Client: The target is a Verrucomicrobiota protein of the transcriptional regulator superfamily.

Target sequence: MKLSVKLDYACRALARMASRRPSGELSRIEELADVEAIPANYLVQILGELRNGGLIESRRGKQGGYLLARAPEEITLREVIALVQGDVFGSVANPVGGSGSTVAKTWKVLQDCFEQKASELTVRDLMPDTTDEMYYI

Starting binder: SERQDQKDEALFELNIKYMDLYDGWKNRANREGTEEAQRIAEAAFMELFGEHDRERAAIKEAFAQ

In silico complex, binder last:
Amino acid sequence: MKLSVKLDYACRALARMASRRPSGELSRIEELADVEAIPANYLVQILGELRNGGLIESRRGKQGGYLLARAPEEITLREVIALVQGDVFGSVANPVGGSGSTVAKTWKVLQDCFEQKASELTVRDLMPDTTDEMYYI
Amino acid sequence: SERQDQKDEALFELNIKYMDLYDGWKNRANREGTEEAQRIAEAAFMELFGEHDRERAAIKEAFAQ
Repeated sequence: MKLSVKLDYACRALARMASRRPSGELSRIEELADVEAIPANYLVQILGELRNGGLIESRRGKQGGYLLARAPEEITLREVIALVQGDVFGSVANPVGGSGSTVAKTWKVLQDCFEQKASELTVRDLMPDTTDEMYYI
Repeated sequence: SERQDQKDEALFELNIKYMDLYDGWKNRANREGTEEAQRIAEAAFMELFGEHDRERAAIKEAFAQ
């Protein structure tokens, strides 16, 4: 499996917006594209998909921009992947031939492991962990 | 500055316009659900990409001195 460039860009954009959520800072495409090294018109397409999927919102006006629709820990990587890249594994091939059903079951195990882990990871996991409370003893 | 704010707002509105156009094509392809509908939407994305890029460049040039 290969992380697509589109998914990588989406994850960078989401991580940046998540880091700005506590301060209420909104993100604009031209600045976000510069900071995360993403082509700006491609970022517009990606943010459109994220907005259509309910992961981000836009705000109009002089102070307008984009923000996460939910807390970073409420947005799973599974839903990001599904929205941006679609079904990564697809359906298992038709299980025909003497070994077909066993081969299909084996691939299903890998698919299930991937989807379970992707459901456990969130946009919060894309952010650096900088909270001071974690270092108090 | 006011000039930078005007440039930023023009780019923001342009990007919203194209975001809505991309979403329109994606939603149409999803409703039809065929590989041909997906190919048509991909071709439309490529056309919109070029138009979008040209309009972004035009706004940036208009605010450059």

Consultant: All structures and binding outcomes here are predictions, with no experiment behind them.

Client: The first trial is H52->V, at a binder histidine that rests against target N41 and V44. What happens?

Consultant: Computed binding goes down, so the start remains the incumbent, the best design so far. The variant has no reliable pose. Valine may be too short to reach those residues.

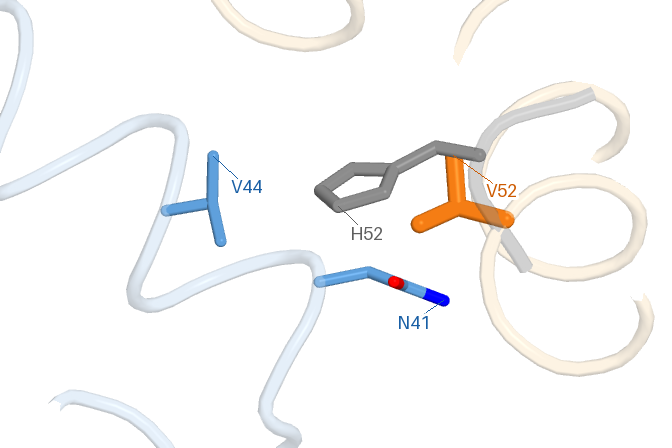
H52->V near target N41 and V44, with the old side chain gray, the new one orange and target residues blue. Throughout, dashed lines are the polar contacts of just the one model drawn; some don't hold up in repeat predictions, and the text doesn't count them.

Client: What about M19->D/K60->Y? Binder M19 lies against target V44, L47, G48, R51 and Y66, and binder K60 forms a salt bridge with target E30.

Consultant: The pair lowers computed binding and leaves the pose uncertain. Burying a charge in a largely nonpolar patch is a plausible cause, though this trial cannot separate the mutations.

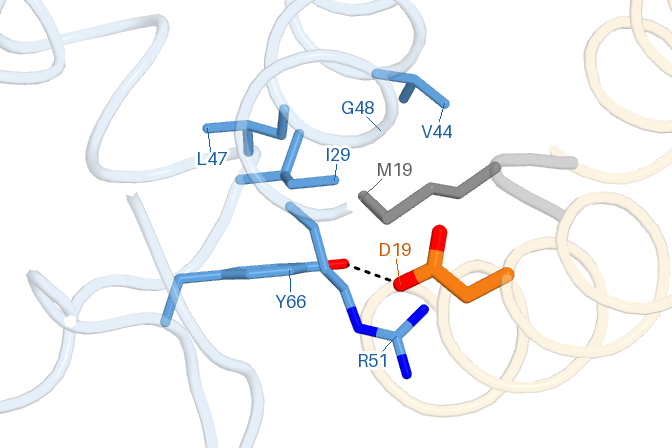
M19->D among target I29, V44, L47, G48, R51 and Y66.

Client: And F12->I/M19->Y? That changes the same methionine along with binder F12, whose ring covers target R60, G64, G65 and Y66.

Consultant: Computed binding drops, with no dependable placement. Isoleucine may cover the flat glycine surface poorly, or tyrosine may crowd the methionine's site.

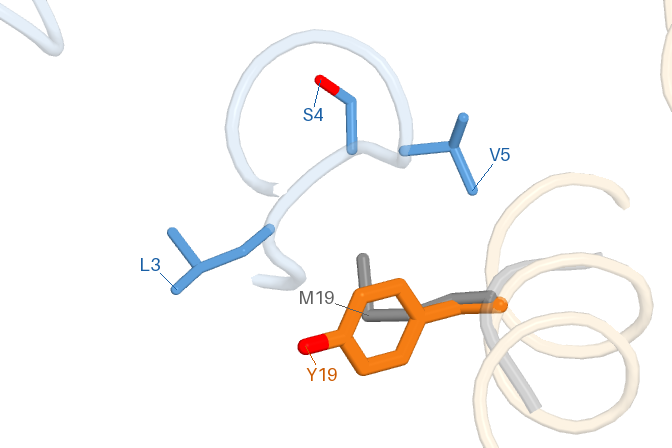
M19->Y with target L3, S4 and V5, the earlier binder superimposed on the new pose.

Client: D23->V replaces a binder aspartate that makes a salt bridge with target R51. How does it fare?

Consultant: Computed binding goes up sharply, and this becomes the incumbent. The valine sits against target G48 and N52. Binder K26 gains a hydrogen bond to the target's L83 backbone, and binder F49 and H52 gain hydrogen bonds to target N41, while binder R56 and K60 lose their salt bridges to target E30. A compact nonpolar group probably suits the helix surface left open by glycine.

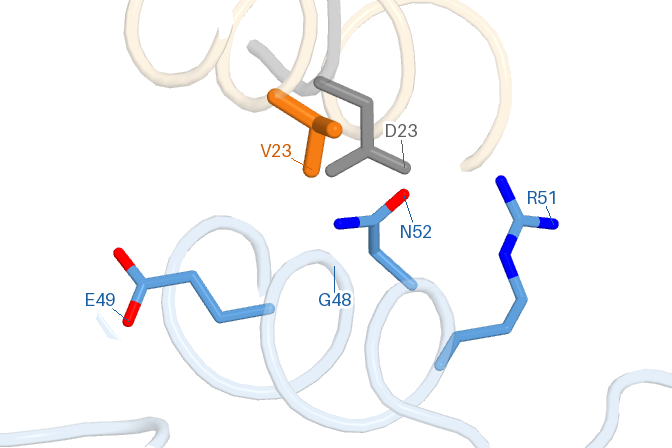
D23->V beside target G48, E49, R51 and N52.

Client: With that valine carried forward, what does M19->D do alone? The methionine still touches target V44, L47, G48, R51 and Y66.

Consultant: It sends computed binding far down, and no trustworthy pose emerges. Aspartate is enough to do harm here, presumably by removing nonpolar packing and putting a charge where water is scarce.

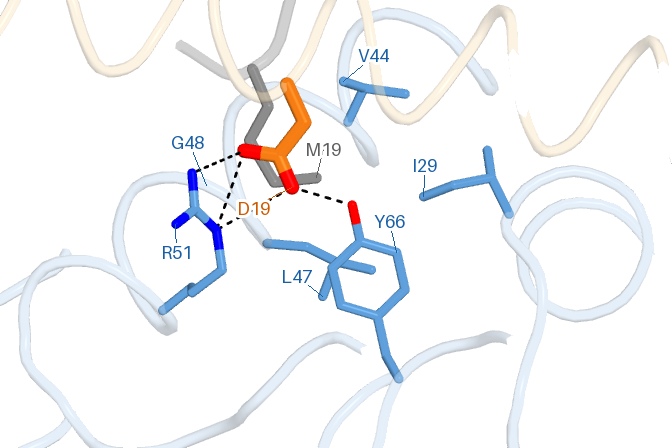
M19->D with target I29, V44, L47, G48, R51 and Y66.

Client: In Y22->T/D53->H, the binder's tyrosine starts out against target V44 and Q45, and its aspartate hydrogen-bonds to target N41. What is the result?

Consultant: A large fall in computed binding. Threonine makes no lasting contact and histidine only grazes target N41, while binder K26 stops packing against target E49. Either the lost bulk or the lost hydrogen bond could be responsible.

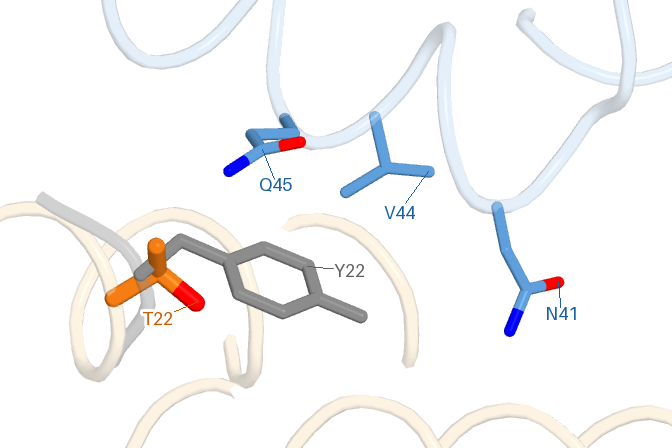
Y22->T near target N41, V44 and Q45.

Client: How about R56->H, where the binder's arginine hydrogen-bonds to target N41?

Consultant: Computed binding holds about level, and the incumbent stays. Histidine hydrogen-bonds to target E30 instead, so one polar contact may be making up for another.

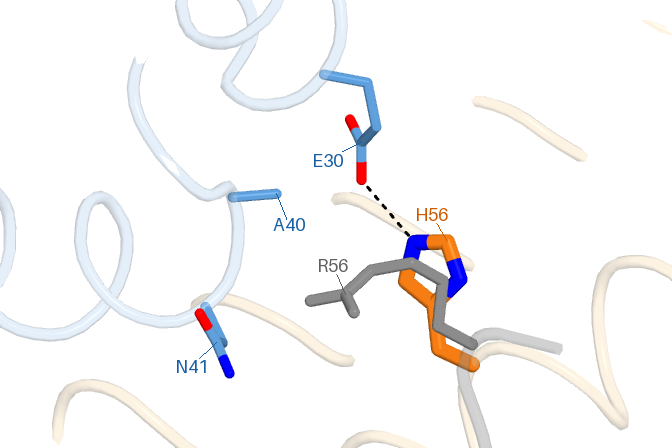
R56->H beside target E30, A40 and N41.

Client: What does M19->Y do by itself, at the methionine's site among target V44, L47, G48, R51 and Y66?

Consultant: Computed binding falls steeply, and the binder cannot be placed with confidence. With both aspartate and tyrosine disfavored, the site seems to need a side chain that is nonpolar, slim and flexible.

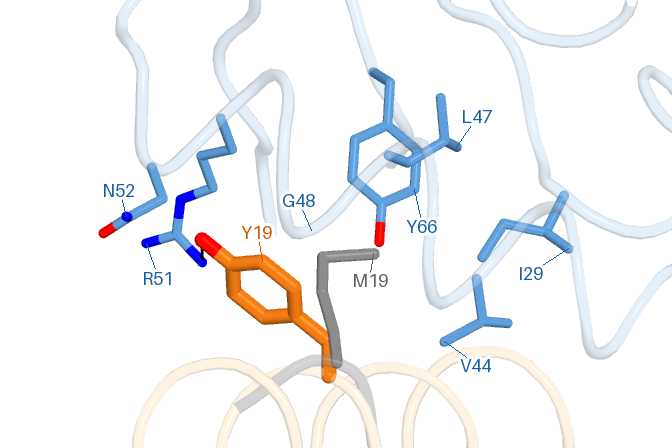
M19->Y among target I29, V44, L47, G48, R51, N52 and Y66.

Client: Take N15->L/V23->L. Binder N15 touches target I29 and V44 and hydrogen-bonds to target E30, while binder V23 meets target G48 and N52.

Consultant: Computed binding goes down a long way, with no credible pose. Leucine cannot make asparagine's side-chain hydrogen bond and may be too large for the valine's place, but neither effect is isolated.

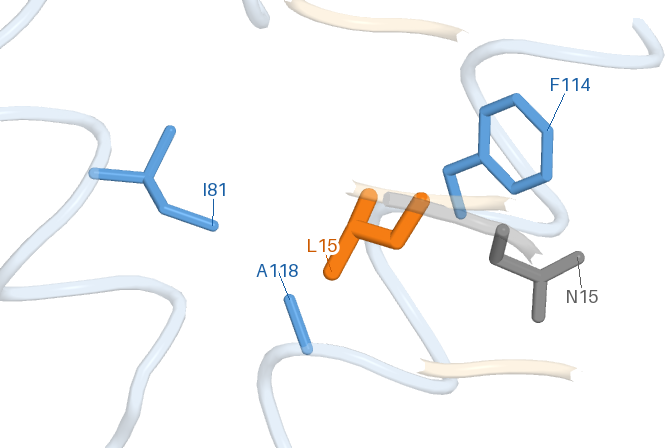
N15->L with target I81, F114 and A118, the earlier binder superimposed on the new pose.

Client: E13->D shortens the binder glutamate that pairs with target R60. Does that matter?

Consultant: Computed binding is essentially unchanged, so the incumbent keeps glutamate. Aspartate forms the same salt bridge, which suggests the arginine can accommodate either length.

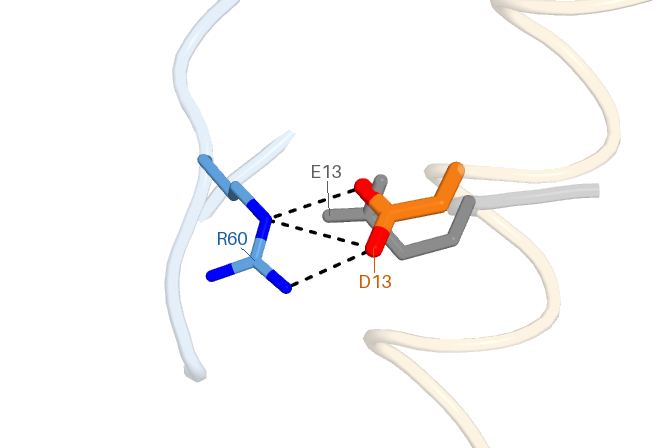
E13->D opposite target R60.

Client: And E13->D/D53->Y, changing both the partner of target R60 and the aspartate that hydrogen-bonds to target N41?

Consultant: There is little change in computed binding, and neither mutation is kept. The salt bridge persists, and tyrosine leans against target N41. The aspartate's hydrogen bond appears replaceable, at least by packing.

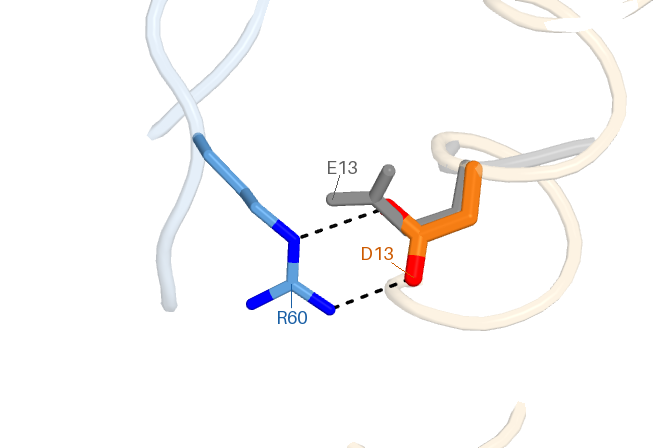
E13->D alongside target R60.

Client: What comes of N15->K/I16->H? Binder N15 contacts target I29, E30 and V44, and binder I16 rests on target Y66.

Consultant: Computed binding drops heavily, and the pose is unresolved. Lysine may fit badly beside the nonpolar residues, and histidine may be a poorer partner for the tyrosine ring. Their separate shares are unknown.

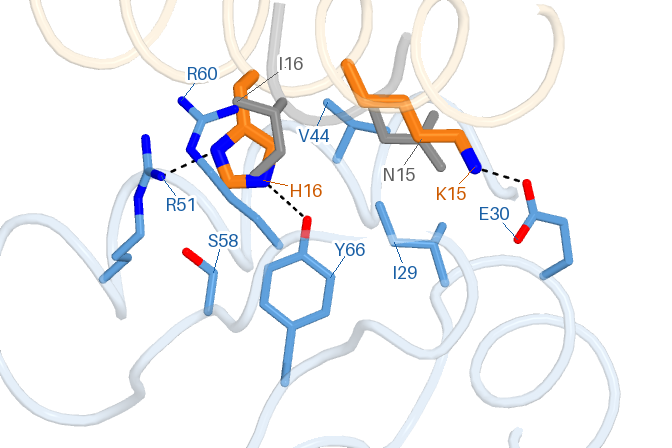
N15->K/I16->H with target I29, E30, V44, R51, S58, R60 and Y66.

Client: F45->V alters a residue on the binder's second helix that only brushes target Q45. What follows?

Consultant: Computed binding rises, making this the incumbent. Valine also hardly reaches target Q45, so its own contacts do not explain the gain. Binder F49 now touches target Y42, and perhaps the smaller neighbor lets that ring settle.

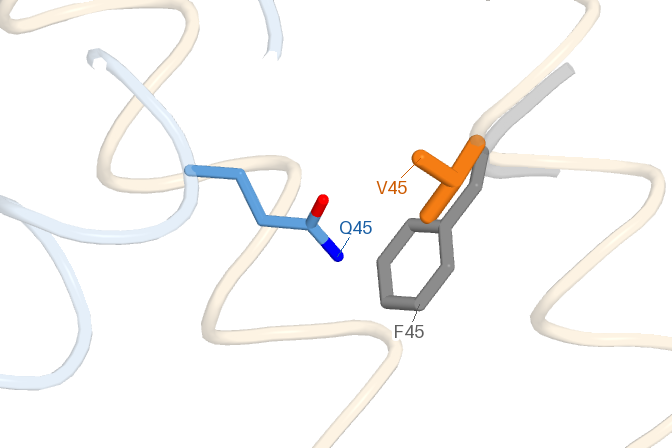
Binder F45->V near target Q45.

Client: Consider D5->A/R56->Y. Binder D5 just skims target K62, and binder R56 hydrogen-bonds to target N41.

Consultant: Computed binding goes down. Alanine meets target K62, and tyrosine both packs against and hydrogen-bonds to target E30. However, binder L11 loses target E30, binder M19 loses target R51, and binder D8 swaps its backbone hydrogen bond with target R28 for a salt bridge. The new contacts may come at the expense of the first helix's fit.

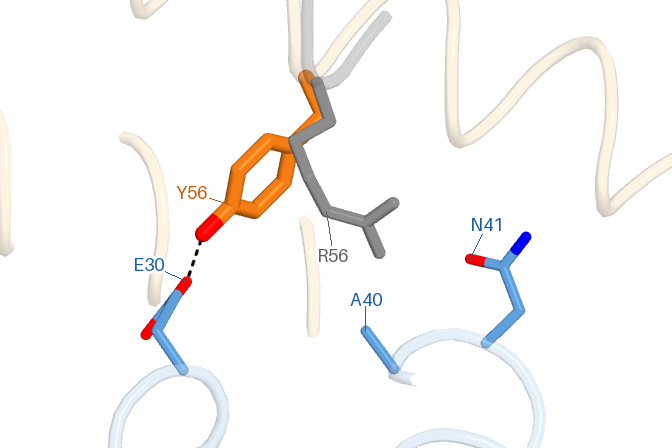
R56->Y beside target E30, A40 and N41.

Client: What about V23->H, at the binder valine lying against target G48 and N52?

Consultant: That takes computed binding down sharply. Histidine touches and hydrogen-bonds to target N52, but the contact with target G48 is gone. Since aspartate also ranks far below valine, a snug nonpolar fit over the glycine seems worth more than a polar bond.

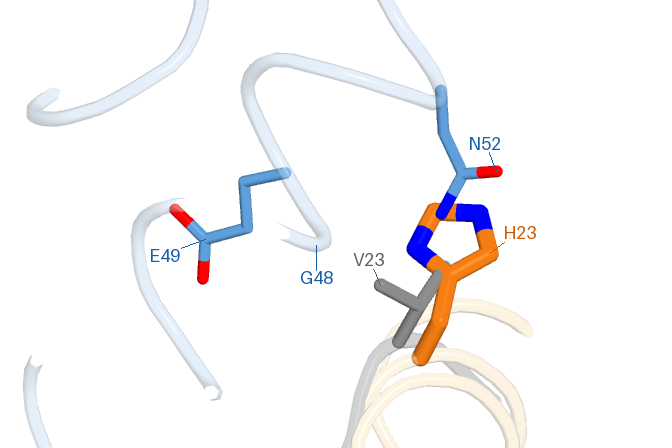
V23->H near target G48, E49 and N52.

Client: In D8->N/Y22->M, binder D8 touches target R28 and has a backbone hydrogen bond with it, while binder Y22 covers target V44 and Q45. How does it compare?

Consultant: Computed binding goes up, and both mutations join the incumbent. Asparagine stays against target R28 without the hydrogen bond, and methionine keeps both of tyrosine's partners. Binder F12, V23 and F49 pick up target G64, E49 and Q45, respectively, though some contacts go, including binder N15's hydrogen bond to target E30. The helices may seat better, but neither mutation can be credited alone.

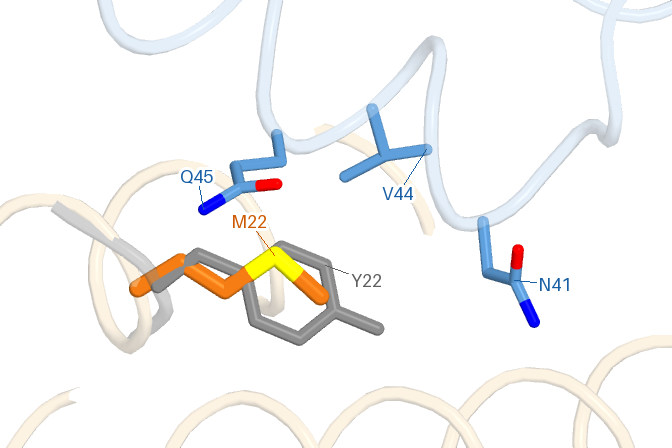
Y22->M with target N41, V44 and Q45.

Client: H52->Y changes the binder histidine that now sits against target A40, N41 and V44. What is the effect?

Consultant: Computed binding stays much the same, so histidine remains. Tyrosine touches the same residues. Given valine's earlier result, a ring with enough reach may be what counts.

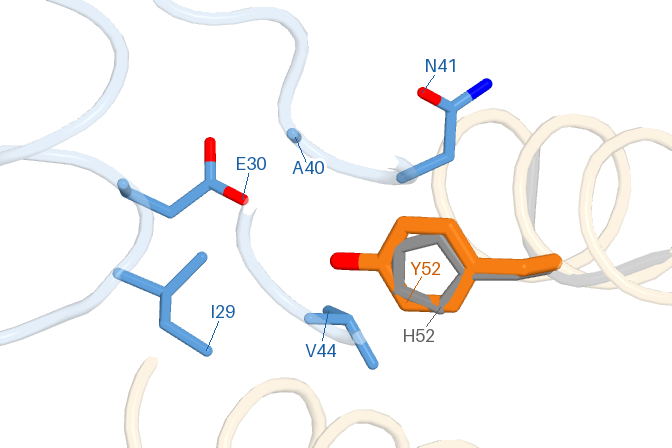
H52->Y among target I29, E30, A40, N41 and V44.

Client: And F49->N, where the binder's ring spans target N41, Y42 and Q45?

Consultant: Computed binding declines. Asparagine scarcely reaches target N41, and binder H52 loses its contacts with target A40 and N41. The large ring probably both covers this helix and supports its neighbor.

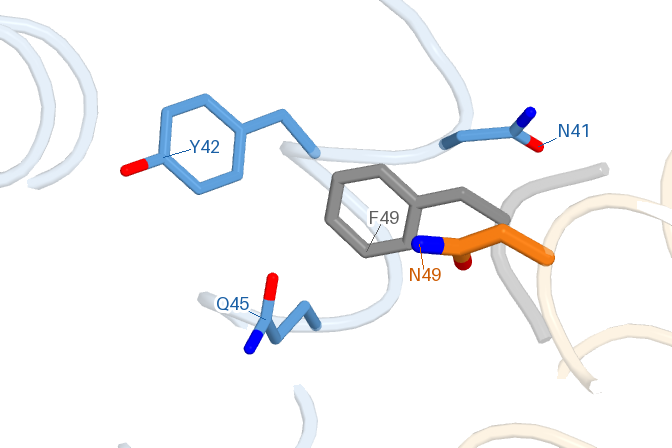
F49->N beside target N41, Y42 and Q45.

Client: What does R56->N do? In this incumbent, the binder's arginine lies against target E30 and A40 and forms a salt bridge with that glutamate.

Consultant: Computed binding hardly moves, and the incumbent stands. Asparagine makes only glancing contact with target E30, and binder H52 loses some packing. Binder N15 regains its hydrogen bond to that glutamate and binder M19 reaches target I29, which may compensate.

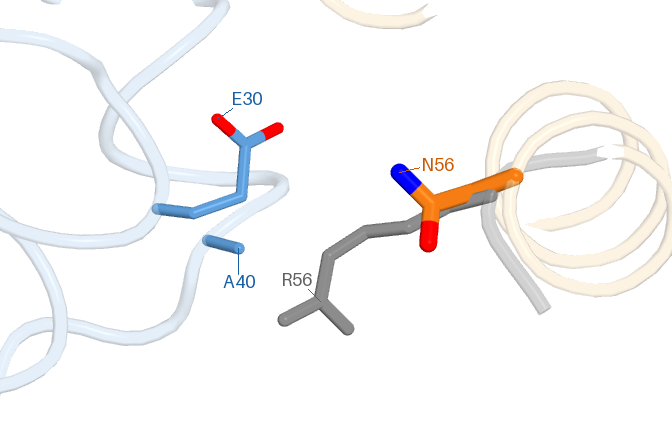
R56->N near target E30 and A40.

Client: Which design ranks best overall?

Consultant: The one carrying D8->N/Y22->M/D23->V/F45->V. Its computed binding is far above the start's, and its interface is predicted with confidence.

Final sequence: SERQDQKNEALFELNIKYMDLMVGWKNRANREGTEEAQRIAEAAVMELFGEHDRERAAIKEAFAQ

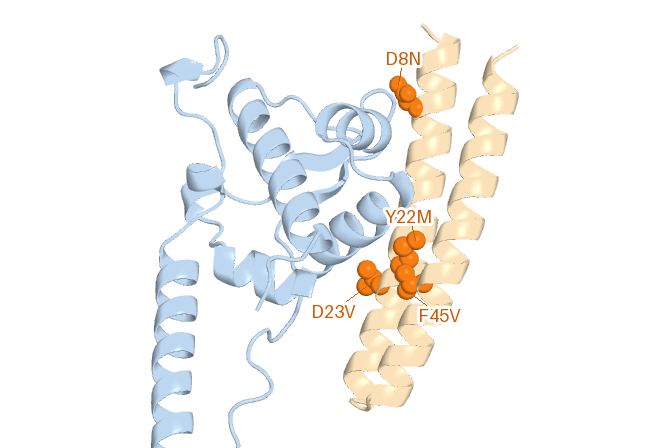
The whole final complex, with the target pale blue, the binder pale orange and side chains that differ from the start as orange spheres.

Client: So what does this target want from a binder?

Consultant: The predictions favor closely fitted nonpolar side chains along the target helix that carries V44 and G48. On the binder's first helix, that means methionine at 19, reaching target V44, L47, G48 and Y66, and compact valine at 23, over target G48 and N52. On the second helix, they favor phenylalanine at 49 and a histidine or tyrosine ring at 52, both near target N41, with valine preferred to phenylalanine at 45.

Binder N8, F12, N15, I16 and M22 are reasonable to keep, though the evidence comes only from paired mutations. Around this core, binder E13, D20, K26 and K60 form salt bridges with target R60, R51, E49 and E30, respectively. Some polar positions are forgiving: binder 13 takes either acid, 53 accepts tyrosine, and 56 accepts histidine or asparagine.

The predictions argue against aspartate or tyrosine at binder 19, aspartate or histidine at 23, and small replacements for the rings at 49 and 52. They also disfavor giving up the close fit over target G48 for a salt bridge or hydrogen bond.